# Side-chain swaps in a minibinder against UPF0145 protein ENM90_02930

Our target was UPF0145 protein ENM90_02930, from a Desulfurococcaceae archaeon.

Target sequence: MEVNGVIVVTTNTIPGYRIKEVKGLVVGIAARASHFGRDLAALLKNIAGGEVKVYIELLNRAKEEAIMRMVQEAKARGANAVVGFRLATTNISAGVAELYAYGTAVVVEKE

Starting binder: QSIDEAVDELVELLENLIKKGKEEQVEAFLAALLFYREKAKYSDDVSEEDAIFFRKLASRARDAFREYGYEKEAEALANQ

The two are predicted to dock like this:
């Protein structure tokens, strides 16, 4: 999978590439937002309009946001890939889970 | 438009869902509020306007839930 020019894989290696440098752990959390009010209002209007798969839509938006934030951190460190990518959730309050995307940011080059 | 107008519109949508017995949509509305509450806790760039918007929306939604007998839902919104 490639996100904004960053290779993202669940494996520790990428076939055809070698790891040149390790940039460390990167984490993206779906709870961080720059357009909080607009995003919430839009979601609530979709729910009121009869969206029947609203839970799936909520999780998909959270996944996309978490992955994007993780990739942004990786790019800020000069990485072009994330290996060992994982999604994780926790329950912080009744019925609500947070979504985390994390992995090891690396610089890879083609062999 | 204004924060108050946006909140009014969304609360009316919730109240209409309750009155029409749209239980799945009512549950989804609550879930979205709870999800965005958690999102705000872990975000370091929530604007003052968005914080005010959410606080007013959550307070008004809690009151609507209590008015229509949704006590568990109202309590979920009251908890931090």
């Amino acid at each position: 999978m490639e996100v904004n020019g960053v290779i993202v894989v669940t494996t520790n290696t990428i076939p055809g590439y070698r790891i040149k440098e390790v940039k460390g752990l990167v984490v993206g959390i779906a709870a961080r937002a720059s357009h909080f009010g607009r995003d919430l209002a839009a979601l609530l209007k979709n729910i009121a309009g009869g969206e029947v798969k609203v839970y799936i839509e909520l999780l998909n938006r959270a996944k996309e946001e978490a992955i994007m934030r993780m990739v942004q951190e990786a790019k800020a460190r000069g990485a072009n890939a994330v290996v060992g990518f994982r999604l994780a959730t926790t329950n912080i309050s009744a019925g609500v889970a947070e979504l985390y995307a994390y992995g090891t940011a690396v610089v890879v080059e083609k062999e | 438009q204004s924060i108050d107008e946006a909140v009014d519109e969304l609360v009316e949508l919730l109240e209409n869902l309750i009155k029409k017995g749209k239980e799945e949509q009512v549950e989804a509305f609550l879930a979205a509020l709870l999800f965005y509450r958690e999102k705000a806790k872990y975000s370091d760039d929530v604007s003052e306007e968005d914080a005010i918007f959410f606080r007013k929306l959550a307070s008004r939604a809690r009151d609507a839930f209590r008015e229509y007998g949704y006590e568990k839902e109202a309590e979920a919104l009251a908890n931090q």

Every structure and binding effect here was predicted by computer, not measured.

## K39Y

Our first trial replaced binder Lys39, which touched the target's Ala30 and Ala31 and formed a salt bridge with its Glu65. Predicted recognition roughly equalled that of the template, our best design so far, which stayed. The binder shifted, bringing Tyr39 against target Phe36, Leu87 and Leu99, so new packing perhaps offset the lost bridge.

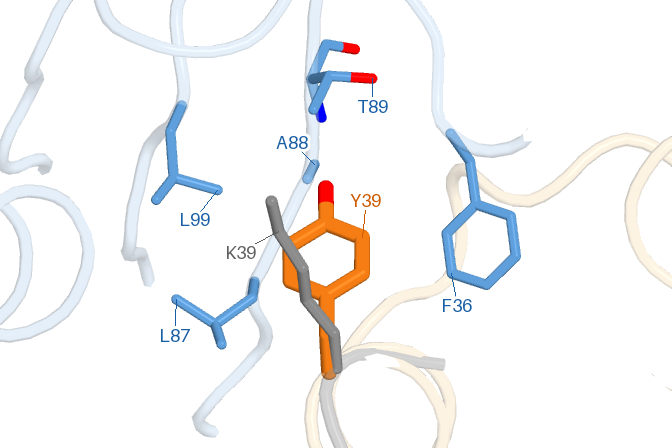
K39Y near target Phe36, Leu87 and Leu99, with the old binder overlaid on the new pose (old side chain gray, new orange, target blue). Throughout, dashed lines are the polar contacts of just the one model drawn; some don't hold up in repeat predictions, and the text doesn't count them.

## L34H and S43I

Binder Leu34 grazed target Val96, while binder Ser43 hydrogen-bonded to the backbone of target Ala33. Modeling suggested that affinity held, and the template stayed. His34 met target Ala94, and Ile43 lay along target Ala31 to Ala33 and Phe36, apparently an even trade.

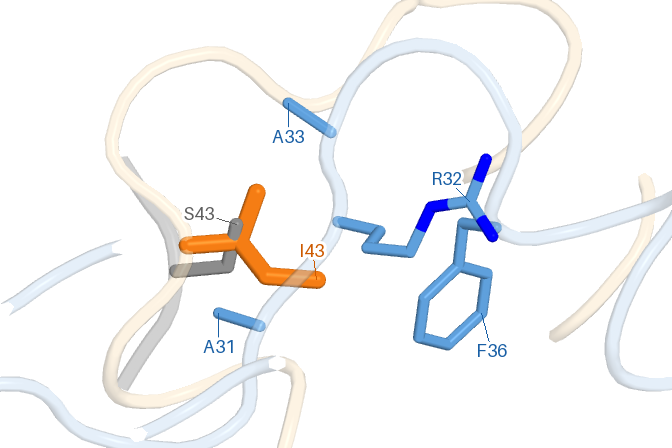
S43I beside target Ala31, Arg32, Ala33 and Phe36.

## F35L and S43D

This trial changed Ser43 again, along with binder Phe35, which rested on target Leu58, Ala62 and Val96. Recognition was expected to continue largely unaltered, so neither swap was kept. Leu35 only brushed Leu58 and Ala62. Asp43 preserved the hydrogen bond and touched target Arg32, possibly compensating.

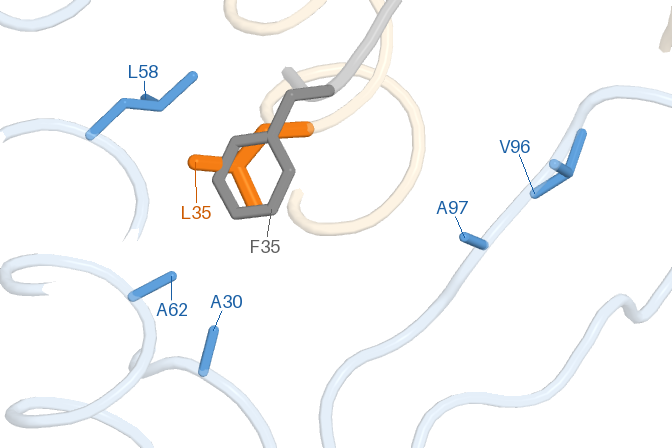
F35L near target Leu58, Ala62 and Val96.

## F35Y and K39M

Next came binder Phe35, from that hydrophobic patch, and Lys39, the partner of target Glu65. Predicted recognition again matched the template, which we retained. Tyr35 lay on target Leu58 and Leu59, and Met39 on target Arg32 and Phe36. The salt bridge again seemed replaceable.

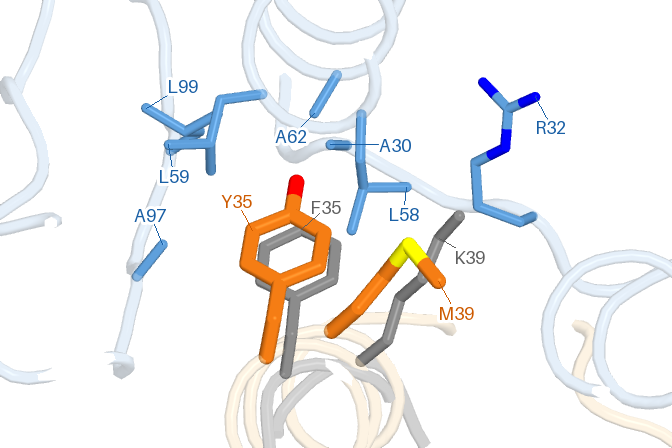
F35Y and K39M near target Arg32, Leu58 and Leu59.

## A32W and F54M

Binder Ala32 touched target Leu43, and binder Phe54 covered target Phe36 and Leu40. Modeling suggested that the binder lost affinity, and both swaps were dropped. No reliable pose emerged. Tryptophan may have been too bulky, or the ring at 54 may have been missed.

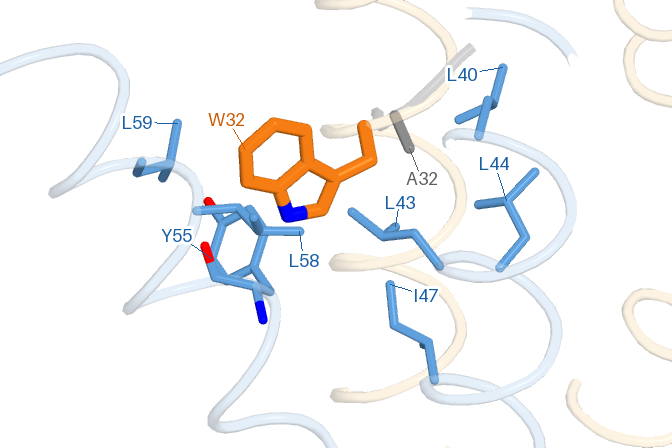
A32W near target Leu43, Leu44 and Ile47.

## E9K

Binder Glu9, in the first helix, formed a salt bridge with target Lys45. With its charge reversed, recognition was expected to stay about level, and the template stood. Lys9 found no stable partner, suggesting that this bridge contributed little.

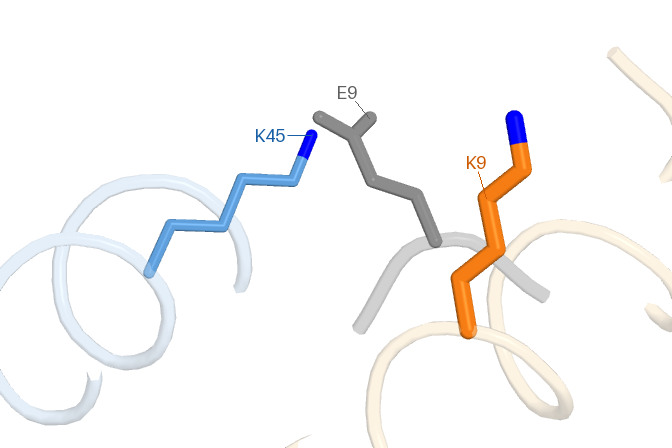
E9K beside target Lys45.

## A31V and A32L

Binder Ala31 skimmed target Leu58, and its neighbor Ala32 touched target Leu43. In the double variant, predicted recognition was poorer, so we kept both alanines. Without a trustworthy pose, we could not tell which larger side chain was responsible.

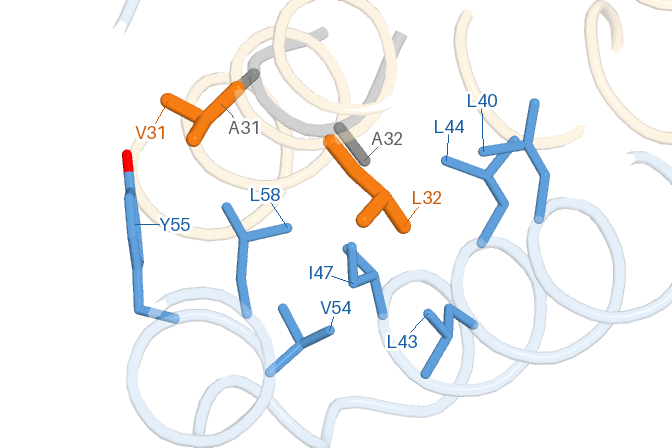
A31V and A32L near target Leu43, Tyr55 and Leu58.

## A32E

Here binder Ala32, against target Leu43, changed alone. The modeled binder lost affinity, and the swap was discarded. Its placement was uncertain, but burying a carboxylate among hydrophobic side chains would probably be costly.

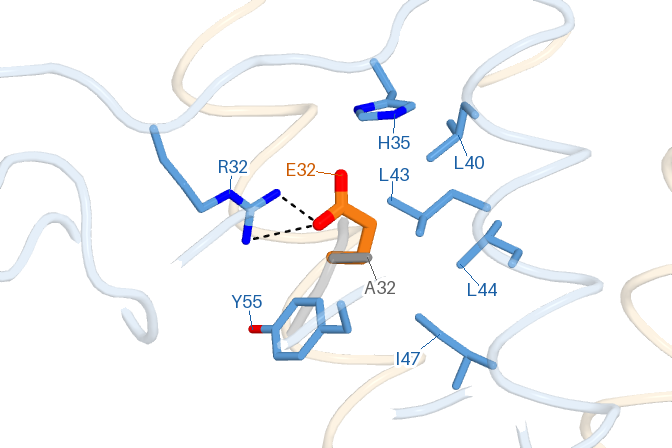
A32E near target Leu40, Leu43 and Leu44.

## Y36D

Binder Tyr36 lay across target Phe36, Asp39 and Leu40. With aspartate there, recognition was expected to deteriorate, so tyrosine stayed. No dependable pose was found. The swap likely removed aromatic packing while bringing a negative charge near Asp39.

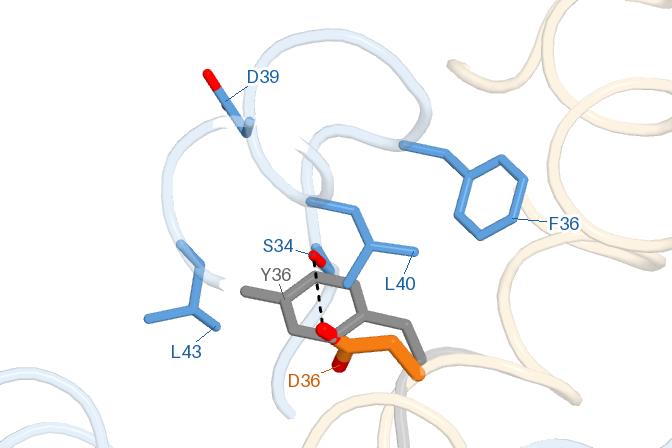
Y36D near target Phe36, Asp39 and Leu40.

## A28Y

Binder Ala28 sat against target Ile47 and Val54. In the A28Y variant, predicted recognition improved, and this became the template. Tyr28 reached target Ile47, Val52 and Tyr55, probably covering hydrophobic surface that a methyl group could not. Elsewhere, binder Leu34 gained target Ile92, and binder Lys39 hydrogen-bonded to the backbone of target Arg32.

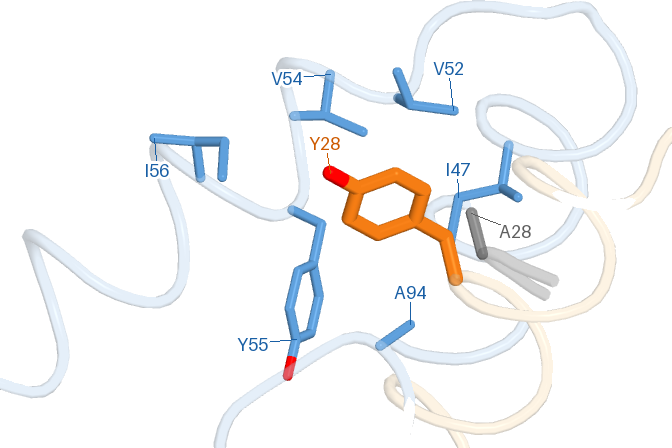
A28Y among target Ile47, Val52 and Tyr55.

## F29Y and L34V

Binder Phe29 leaned on target Leu44, and binder Leu34 on target Ile92. Modeling suggested a gain in affinity, and both swaps entered the template. Tyr29 kept Leu44, while Val34 touched target Ile92, Ala94 and Ala97. The compact valine may have nestled better there, though neither swap was tested alone.

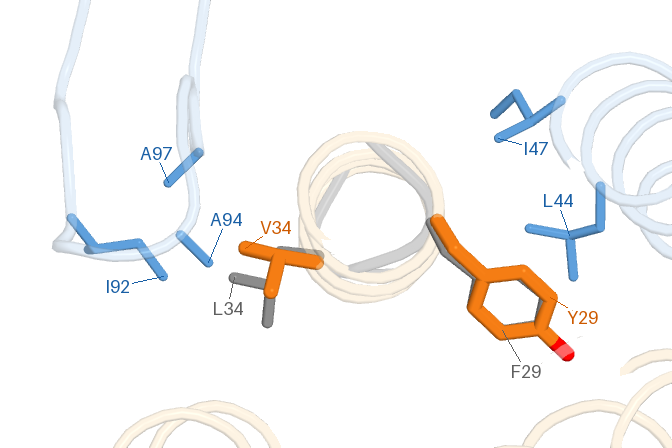
F29Y and L34V near target Leu44, Ile92, Ala94 and Ala97.

## Y28A and F35Y

Binder Tyr28 covered target Ile47, Val52 and Tyr55, while binder Phe35 now spanned target Leu58, Leu59, Ala62 and Val96. With both swaps, recognition was expected to deteriorate sharply, and the template stood. Ala28 fell back to Ile47 and Val54, and Tyr35 held only Leu58. Since F35Y had been tolerated in an earlier pair, losing Tyr28 plausibly mattered, but both sites gave up packing.

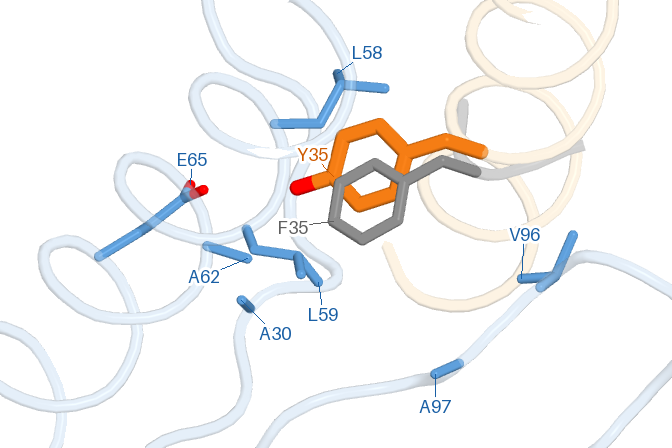
F35Y near target Leu58, Leu59, Ala62 and Val96.

## F35I

We then changed only binder Phe35, on that same patch. Predicted recognition was far poorer, so phenylalanine remained. Ile35 touched just target Leu58, and binder Tyr36 lost target Leu43. Leucine had passed in a pair on the starting design, so isoleucine's branching near the backbone, or the altered template, may explain the difference.

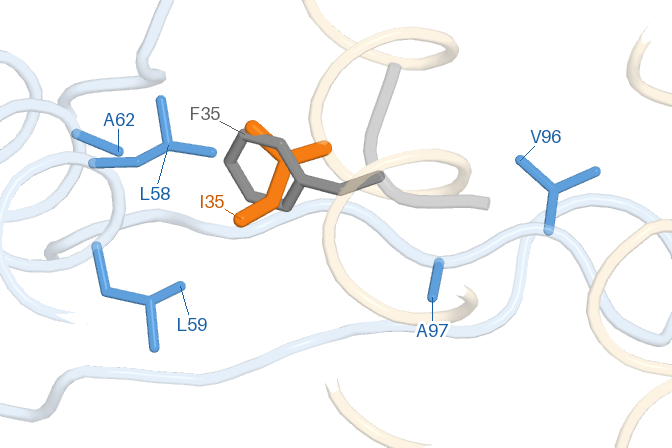
F35I near target Leu58, Leu59, Ala62 and Val96.

## A32I and Y42R

Binder Ala32 still touched target Leu43. Binder Tyr42 rested on target Ile29 and Glu98, hydrogen-bonding to the latter. Modeling suggested a large gain in affinity, and the pair joined the template. Ile32 fitted among target Leu43, Leu44, Ile47 and Tyr55, while Arg42 kept Ile29 and hydrogen-bonded to the backbone of target Ala30.

Filling that hydrophobic hollow probably helped, though the swaps shared the credit. Leucine at 32 had fared worse with a different partner swap and template, so shape or context seemed to matter beyond size.

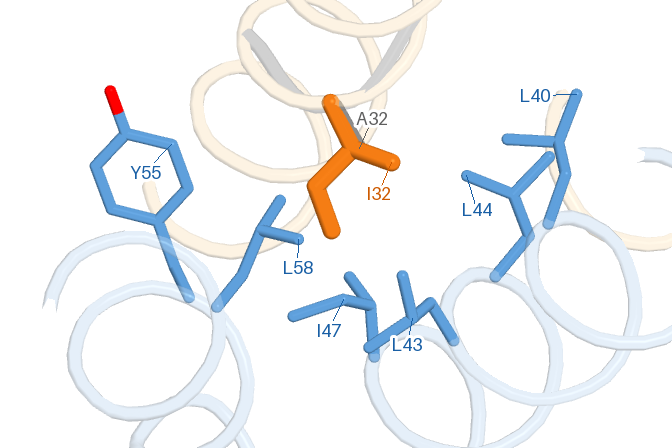
A32I among target Leu43, Leu44, Ile47 and Tyr55.

## L13Y and A31M

Binder Leu13 lay on target Lys45 and Ala48, and binder Ala31 on target Tyr55. Recognition was expected to fall steeply with these swaps, and we kept the template. Both larger residues held the same partners, but binder Glu9 and Leu10 lost Lys45. Extra bulk may have nudged the first helix away, although the contacts hardly explained so large a drop.

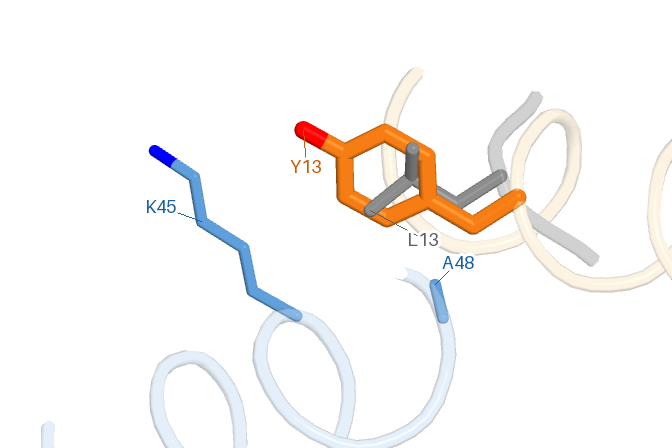
L13Y beside target Lys45 and Ala48.

## K39Q and F54L

Binder Lys39 hydrogen-bonded to the backbone of target Arg32, and binder Phe54 covered target Phe36 and Leu40. Predicted recognition was poorer, and the template stayed. Gln39 merely brushed the target's loop, Leu54 lost Leu40, and binder Ser43 and Asp45 lost their hydrogen bonds to that loop's backbone. Either swap could have loosened this region.

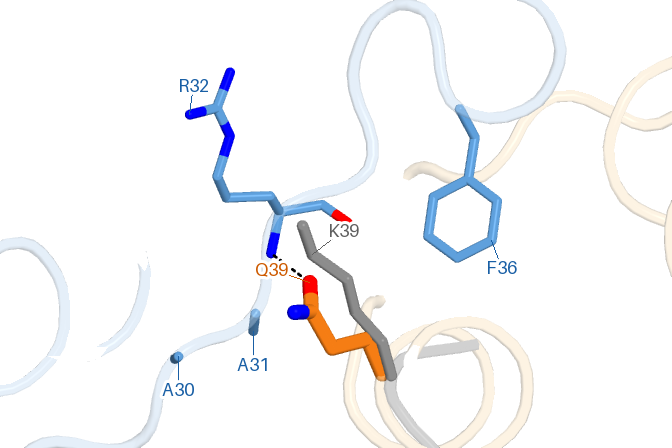
K39Q near target Ala30, Ala31 and Arg32.

## What this target wants from a binder

The best design carried A28Y, F29Y, A32I, L34V and Y42R. It was predicted to bind far better than the starting binder, with a confidently modeled interface.

Final binder: QSIDEAVDELVELLENLIKKGKEEQVEYYLAILVFYREKAKRSDDVSEEDAIFFRKLASRARDAFREYGYEKEAEALANQ

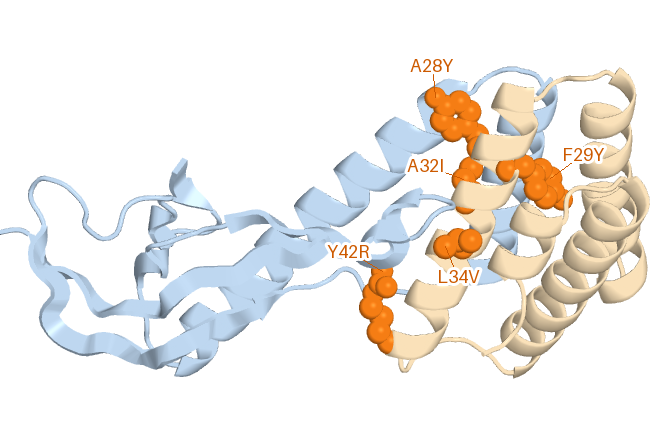
The final complex, with the target pale blue, the binder pale orange and the changed side chains as orange spheres.

The predictions favored close hydrophobic packing by the binder's second helix. That meant tyrosine at 28 over target Ile47, Val52 and Tyr55, phenylalanine at 35 over target Leu58, Leu59, Ala62 and Val96, and tyrosine at 36 against target Phe36 and Leu40. Isoleucine at 32, between target Leu43 and Tyr55, was favored together with arginine at 42, and valine at 34 together with tyrosine at 29.

Around this core, the preferred design retained binder Leu13, Ala31 and Phe54, although the evidence for each came from paired swaps. Its polar residues at 39, 42, 43 and 45 hydrogen-bonded to the backbone of the target's loop from Ala30 to Ala33. The starting salt bridges appeared to matter less.

The predictions argued against acidic residues at binder positions 32 and 36, isoleucine at 35, and enlarging 13 and 31 together. Added bulk tended to be favored where it reached new hydrophobic surface.